# Sequence changes in a minibinder against a lipoprotein

The target is a lipoprotein, possibly a single domain of it: MRRFLLLIAPLVLFGCSRPEAQPDPTAPPAQPPAPAAASAEAEAPALQATAVDPLFAAVTAEAELPAAMLNRYVMALLNRDHKGADAAWTFPPRDARSADDAALRQLENVRSLRLTTGSPIARDGHQPPQLLEIPVQVRAATTQGTFRFGGWYRVQPSSDGRAWQIQSAQLRPTLD

The starting minibinder has 63 residues: MRRYYVPIIIENPRYEYELWFVDGTESEVYDAIEEAKELVERDGGTASVYLYIDGDVKYYEYR

The two are predicted to dock like this:
């Protein structure tokens, strides 16, 4: 289970869903075996330290994974939250036209968008890796037509090791 | 016609994620939610749906 689901929206902490939906509100971090008062003991530090995939070990286990961070970034772009979008970068671009992903940043009147992220690729020789390349594909339906891009975002740890941040990107139009 | 904002986040265990952002009519939203449900039922994973209505958000999760 991932812990990324609570950071993006001003979400009411309800956990309980509608009739056609999922059951339990109280266990987003999902403790599989012990239903008993695990909420009190689940906070024990030693029990949570080992769930990190080695690929992501350069950043604390509490951080959003790169794909979740990229989802939040794109949602910030779609919502015109420039501060939230810039906060995802190690070095924010000077303006939207100079950004590595300017084609995406400059989309207007987006009606629907699909961002697909693929498996991370380690791009340095460190163990754990400190530079990951996240393949991406974007399909955006706008009032002016459909736009498709493909490429990657490269992400690296923040200086305090608590987050993945975008180091660079490359997006180019695709035919498919 | 009333339009709705419905981010949908699809996660699978292979670190492949999809963000579907829908700004559409009620029927377009229901179609997108049904598509996400079918995808998760077919391929596994989780669809997290955030339905924003009148300043409130309703959350639905499908597995």
């Amino acid at each position: 289970m991932r812990r990324f689901l609570l950071l993006i929206a001003p979400l009411v902490l309800f956990g309980c869903s509608r009739p056609e939906a999922q059951p339990d509100p109280t266990a987003p971090p999902a403790q599989p075996p012990a239903p008993a008062a695990a909420s009190a003991e689940a906070e024990a530090p030693a029990l949570q330290a080992t769930a990190v995939d080695p690929l992501f070990a350069a950043v604390t286990a509490e951080a959003e994974l790169p794909a979740a961070m990229l989802n939040r970034y794109v949602m910030a772009l779609l919502n015109r939250d420039h501060k939230g979008a810039d906060a995802a970068w190690t070095f924010p671009p000077r303006d939207a036209r100079s950004a590595d992903d300017a084609a995406l940043r400059q989309l207007e009147n987006v009606r629907s968008l699909r961002l697909t992220t693929g498996s991370p690729i380690a791009r340095d020789g460190h163990q754990p890796p400190q530079l990951l390349e996240i393949p991406v594909q974007v399909r955006a339906a706008t009032t002016q037509g459909t736009f498709r891009f493909g490429g990657w975002y490269r992400v690296q740890p923040s200086s305090d090791g608590r987050a993945w941040q975008i180091q660079s990107a490359q997006l180019r139009p695709t035919l498919d | 016609m009333r339009r709705y904002y419905v981010p949908i986040i699809i996660e699978n265990p292979r670190y492949e994620y999809e963000l579907w952002f829908v700004d559409g009519t009620e029927s377009e939203v229901y179609d997108a939610i049904e598509e996400a449900k079918e995808l998760v039922e077919r391929d596994g994973g989780t669809a997290s749906v955030y339905l924003y209505i009148d300043g409130d958000v309703k959350y639905y999760e499908y597995r």

All structures and effects on binding described here are computed predictions, not measurements.

## 1. Helix 1 and strand 4

With K37->Y, Y59->M and E61->S, the binder's predicted grip on the target loosens. In the starting design, Y59 only grazes target L11, while K37 and E61 have no lasting contact. The variant cannot be placed reliably on the target, and these sparse contacts do not explain why. The starting design remains the current lead.

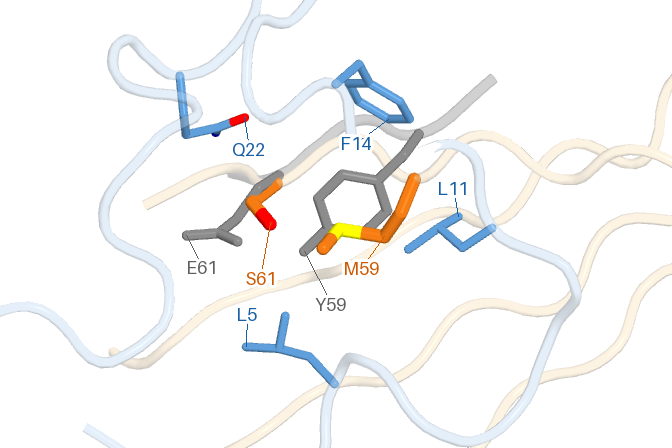
E61->S and Y59->M on the earlier pose, with old side chains gray, new ones orange, and target L5, L11, F14 and Q22 blue. Only one of the repeated predictions is pictured each time, with dashes for its possible hydrogen bonds; some don't hold up in repeat predictions, and the text doesn't count them.

## 2. Serine at position 17

In the model, Y17->S probably makes no difference to binding. This strand 2 position trades packing against target A67 for a hydrogen bond to target N71, and the pose shifts. Its backbone hydrogen bonds with target T117 survive, which may be why the ring is dispensable. The change is not kept.

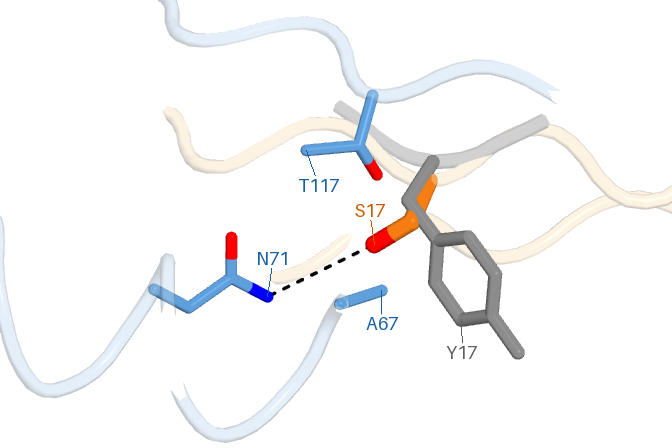
Y17->S with target A67, N71 and T117, the old binder overlaid on the new pose.

## 3. Glutamine at position 52

Predicted affinity for the Y52->Q variant goes down. Binder Y52, in strand 3, has no persistent partner on the target, yet the variant lacks a dependable pose. Contacts offer no explanation, and the tyrosine stays.

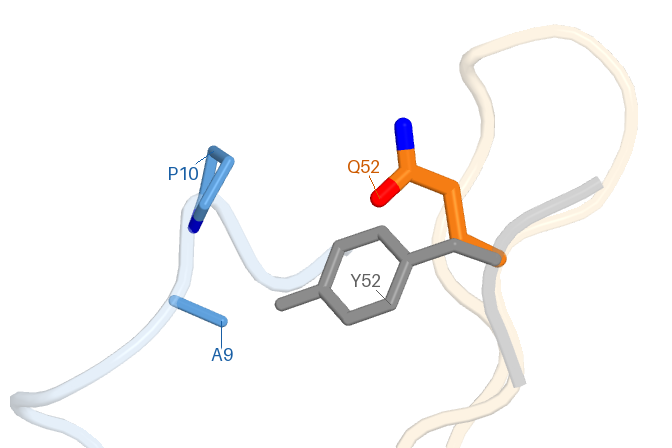
Y52->Q on the earlier pose, with target A9 and P10.

## 4. Strands 2 and 4

Calculations indicate that E18->M, D23->P and K58->Y together strongly disfavor complex formation. In the current lead, E18 rests against target T116, D23 shares a backbone hydrogen bond with target R111, and K58 has no stable contact. Proline lacks an amide hydrogen and could disrupt this strand pairing, but the variant has no reliable pose and no change is isolated. All are discarded.

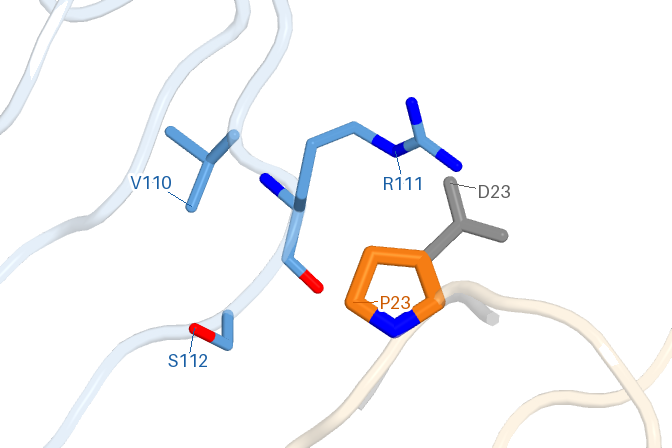
D23->P on the earlier pose, with target V110, R111 and S112.

## 5. Isoleucine at position 50

The modelled grip of the Y50->I variant loosens. Binder Y50, in strand 3, does not consistently touch the target, so no lost contact accounts for the variant's uncertain placement. The current lead is unchanged.

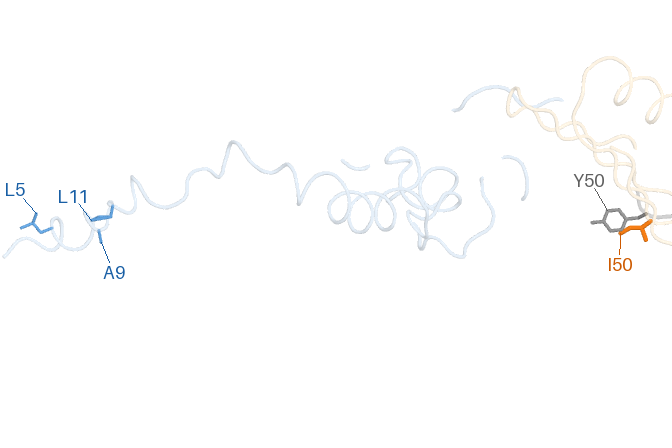
Y50->I with target L5, A9 and L11.

## 6. Tryptophan at position 15

Y15->W is predicted to impair binding. Binder Y15 hydrogen-bonds from a loop to target D53, whereas the variant finds no convincing pose. Tryptophan is bulkier and lacks the hydroxyl, which suggests that an aromatic ring alone is insufficient here. Y15 is retained.

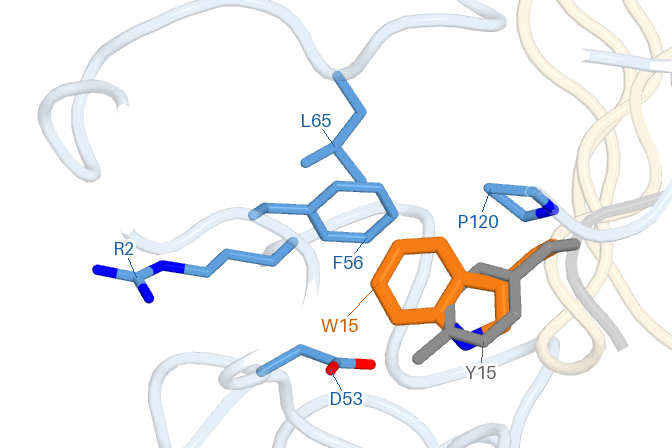
Y15->W with target D53, F56, L65 and P120.

## 7. Isoleucine at position 7

Predicted affinity for the P7->I variant goes up sharply. Both residues pack from strand 1 against target M75, but the pose shifts: binder E16 now meets target G118, and binder R3 no longer lies near the like-charged target R111. Isoleucine suits both a β-strand and a methionine neighbor, so a more regular binder sheet may underlie the gain. This variant becomes the current lead.

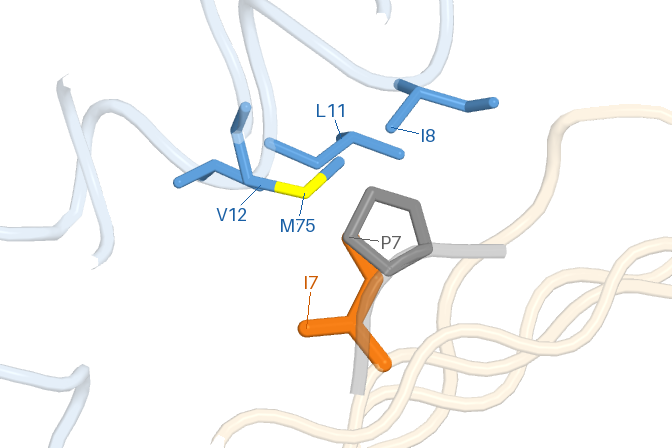
P7->I with target I8, L11, V12 and M75.

## 8. Leucine at position 61

Calculations indicate that E61->L is neutral toward complex formation. Neither side chain engages the target from this strand 4 position. The pose shifts and binder E16 leaves target G118, at no evident cost. The change is not carried forward.

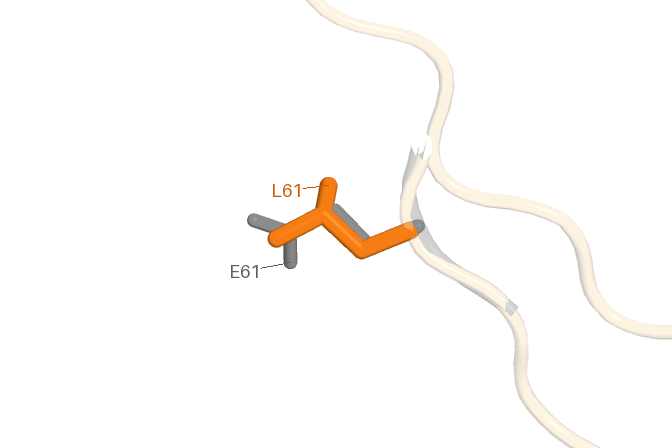
E61->L, the old binder overlaid on the new pose, with no target residue near enough to draw.

## 9. Strand 1 and the following loop

With Y5->F, E11->R and Y15->L, the predicted grip loosens. Binder positions 5 and 11 have no regular contact before or after. In the current lead, Y15 hydrogen-bonds to target D53 and nestles against D53, F56 and L65, whereas leucine only brushes target F56, G118 and P120. Loss of the ring and hydroxyl is a plausible cause, though the accompanying changes may contribute. None is kept.

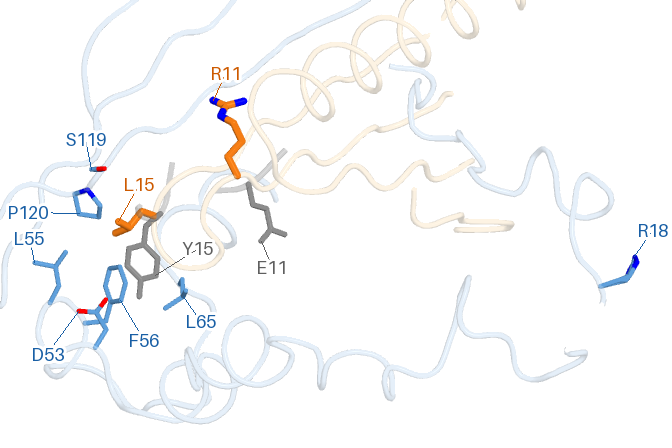
Y15->L and E11->R with target residues including D53, F56, L65 and P120.

## 10. Position 50 alongside I7

Y50->I, now made in the lead carrying I7, is expected to make no difference to binding. The pose shifts, but neither residue holds a contact with the target. The earlier penalty for this change therefore seems to depend on the surrounding design. The current lead keeps Y50.

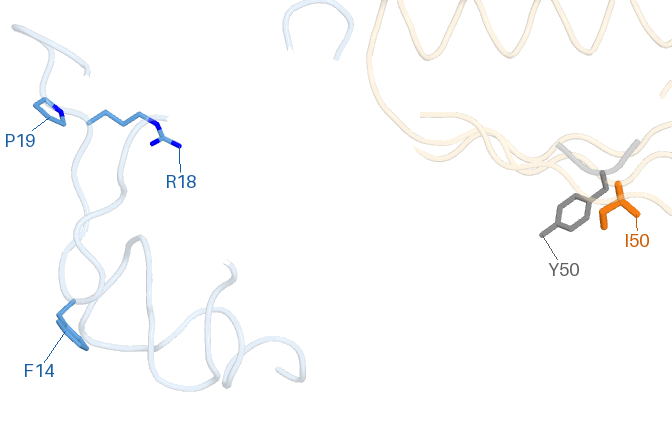
Y50->I with target F14, R18 and P19.

## 11. Positions 16, 19 and 22

Predicted affinity for the variant with E16->K, L19->K and V22->I goes down steeply. Binder L19 lies against target N71, V74 and M75 and pairs its backbone with target L115. Binder E16 meets target G118, and V22 skims target R111 and S112. No trustworthy pose emerges, perhaps because lysine at 19 would bury a charge against a largely nonpolar patch, although its effect is not isolated. The variant is dropped.

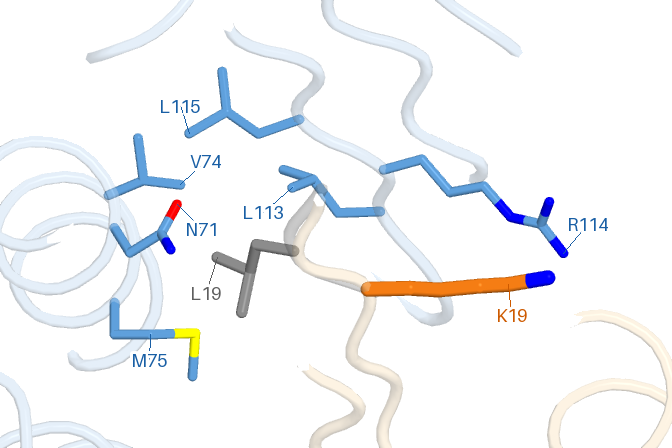
L19->K on the earlier pose, with target N71, V74, M75 and L113 to L115.

## 12. Positions 16, 19 and 35

Calculations indicate that E16->D, L19->A and E35->H strongly disfavor complex formation. Binder A19 keeps the backbone bond with target L115 and the contact with N71, but no longer reaches target V74 or M75. In helix 1, the salt bridge from E35 to target R114 gives way to a glancing histidine contact.

In the shifted pose, binder D16 gains a hydrogen bond to the backbone of target S119, and binder F21 reaches target M75. These gains apparently cannot offset the lost packing, the lost charge pair, or both. The current lead stands.

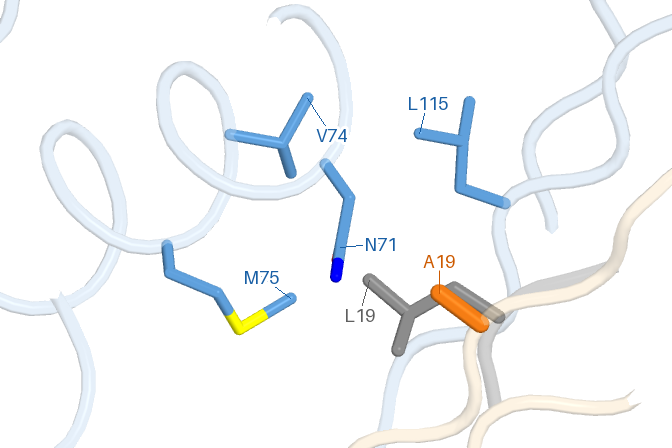
L19->A with target N71, V74, M75 and L115.

## 13. Arginine at position 9

The computed grip of the I9->R variant neither tightens nor loosens. From strand 1, isoleucine lightly touches target N71, and arginine does little more with target A68 and N71 after a shift in pose. The position seems peripheral enough to tolerate a charge. I9 stays.

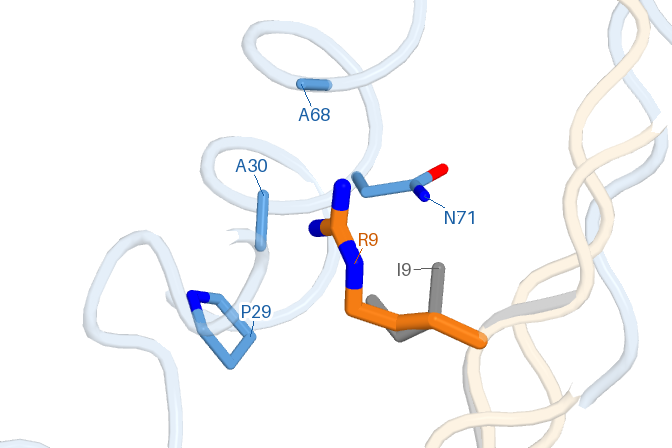
I9->R with target P29, A30, A68 and N71, the old binder overlaid on the new pose.

## 14. Positions 19, 21 and 52

Combining L19->N, F21->V and Y52->F is predicted to impair binding severely. Binder F21 sits against target L78, V110, R111 and S112, its backbone paired with target L113, while binder Y52 has no steady partner. The variant cannot be positioned with confidence. Making position 19 polar while shrinking position 21 plausibly strips strand 2 of hydrophobic support, but the individual effects are unresolved. Nothing is carried forward.

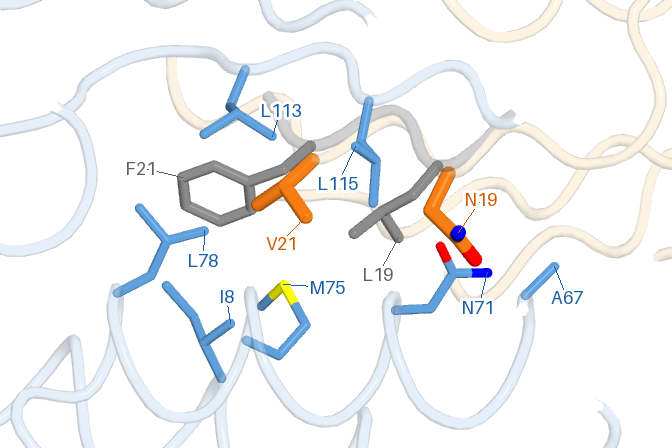
F21->V and L19->N on the earlier pose, with target N71, M75, L78, L113 and L115.

## 15. Positions 14, 17 and 58

Predicted affinity for the variant with R14->K, Y17->S and K58->R goes up. Binder S17 gives up packing on target A67, hydrogen-bonds to target N71 and T117, and preserves the backbone pairing. Binder position 14 still just grazes target S119, and position 58 remains without stable contact. The pose shifts, taking binder L19 off target M75.

Serine's polar bonds may help, but Y17->S alone is neutral in the starting design, so it cannot take sole credit. All three changes join I7 in the current lead.

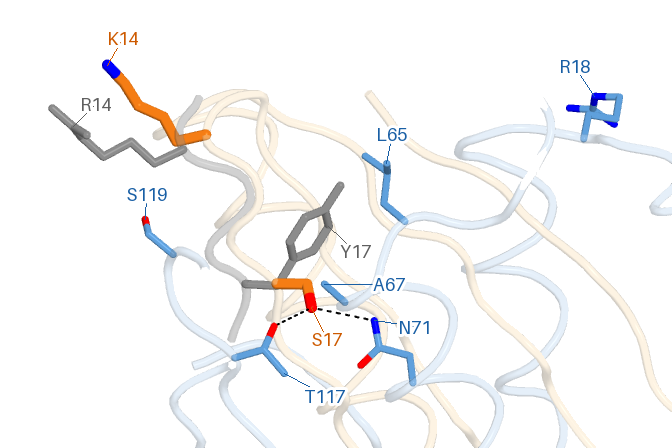
Y17->S and R14->K with target A67, N71, T117 and S119.

## 16. Isoleucine at position 61

Calculations indicate that E61->I is neutral toward complex formation. As with leucine, a nonpolar side chain here finds no partner on the target. Binder Y15 slips off target L65 as the pose adjusts, without apparent penalty. E61 is retained.

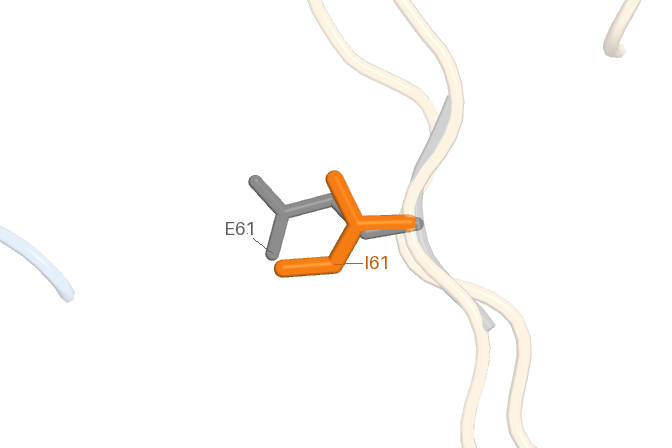
E61->I, the old binder overlaid on the new pose, with no target residue within drawing range.

## 17. Positions 10, 20 and 21

With I10->Y, W20->Y and F21->P, the expected grip loosens greatly. Binder I10 has no sustained contact, W20 leans on target R114, and F21 packs against target L78 and V110 to L113. Proline at 21 removes the aromatic ring and the amide hydrogen available for pairing with target L113. This may explain the absence of a credible pose, though the other changes could share responsibility. The variant is set aside.

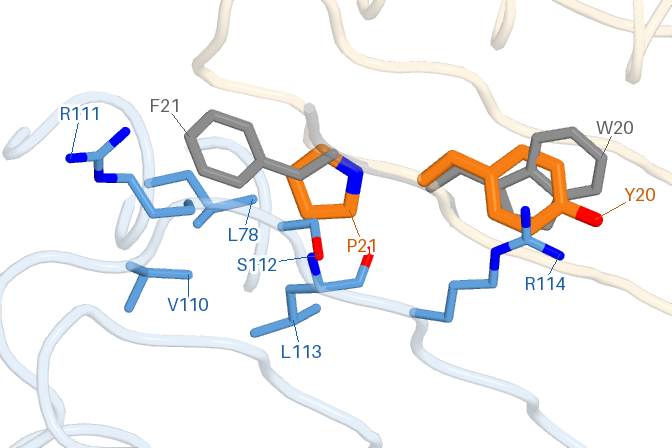
F21->P and W20->Y on the earlier pose, with target L78 and V110 to R114.

## 18. Tyrosine at position 12

N12->Y is predicted to improve binding. Neither residue at this strand 1 position holds a target contact, so the effect appears indirect. In the shifted pose, binder K14 gains a backbone hydrogen bond to target S119, Y15 reaches target P120, and L19 returns to target M75. Meanwhile, binder Y5 loses a hydrogen bond to target N79, and binder I7 and I9 lose packing against target L78 and N71, respectively. The exchange seems to favor the loop and strand 2 over strand 1, and the change is kept.

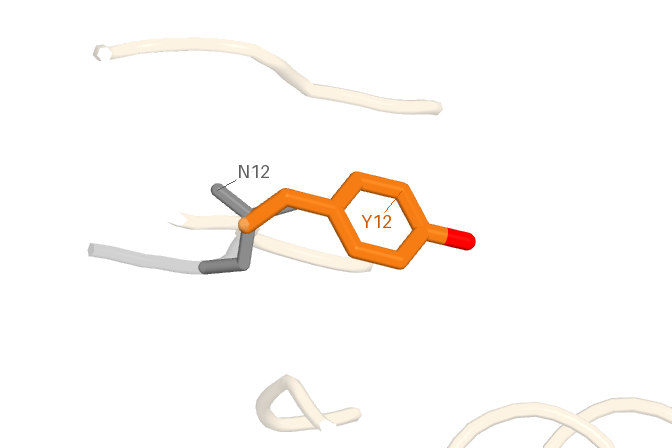
N12->Y, with no target residue close enough to be shown.

## What the target asks of a binder

The best design overall carries P7->I, N12->Y, R14->K, Y17->S and K58->R. Its interface is modelled with confidence, and it is predicted to bind far better than the starting design.

Final sequence: MRRYYVIIIIEYPKYESELWFVDGTESEVYDAIEEAKELVERDGGTASVYLYIDGDVRYYEYR

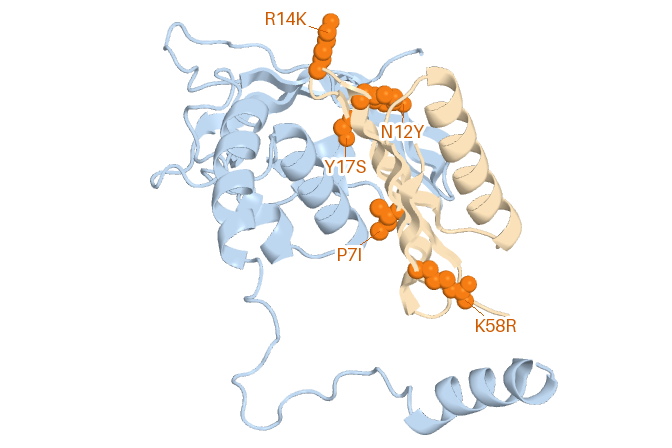
The final complex, with the target pale blue, the binder pale orange and side chains that differ from the start as orange spheres.

The predictions favor a binder whose strand 2 pairs with the target's strand, joining binder positions 17, 19, 21 and 23 through the backbone to target T117, L115, L113 and R111. Substantial nonpolar side chains appear to secure this pairing: leucine at 19 against target V74 and M75, and phenylalanine at 21 against target L78 and V110. Position 17 accepts either tyrosine or a small hydrogen-bonding serine.

Around this strand, the predictions favor isoleucine over proline at 7, beside target M75, which is the clearest gain from a single change. They also favor tyrosine at 15, offering a hydroxyl to target D53 and a ring to target F56, L65 and P120. Binder W20 and E35 meet target R114 with an aromatic face and a negative charge, though neither is tested alone. Tyrosine at 12 helps in the model without direct contact.

The predictions argue against proline at 21 or 23, small, polar or charged residues at 19, a smaller side chain at 21, and tryptophan or leucine at 15, although most of this evidence comes from combined changes. Arginine at 9 and nonpolar residues at 61 bring no predicted benefit.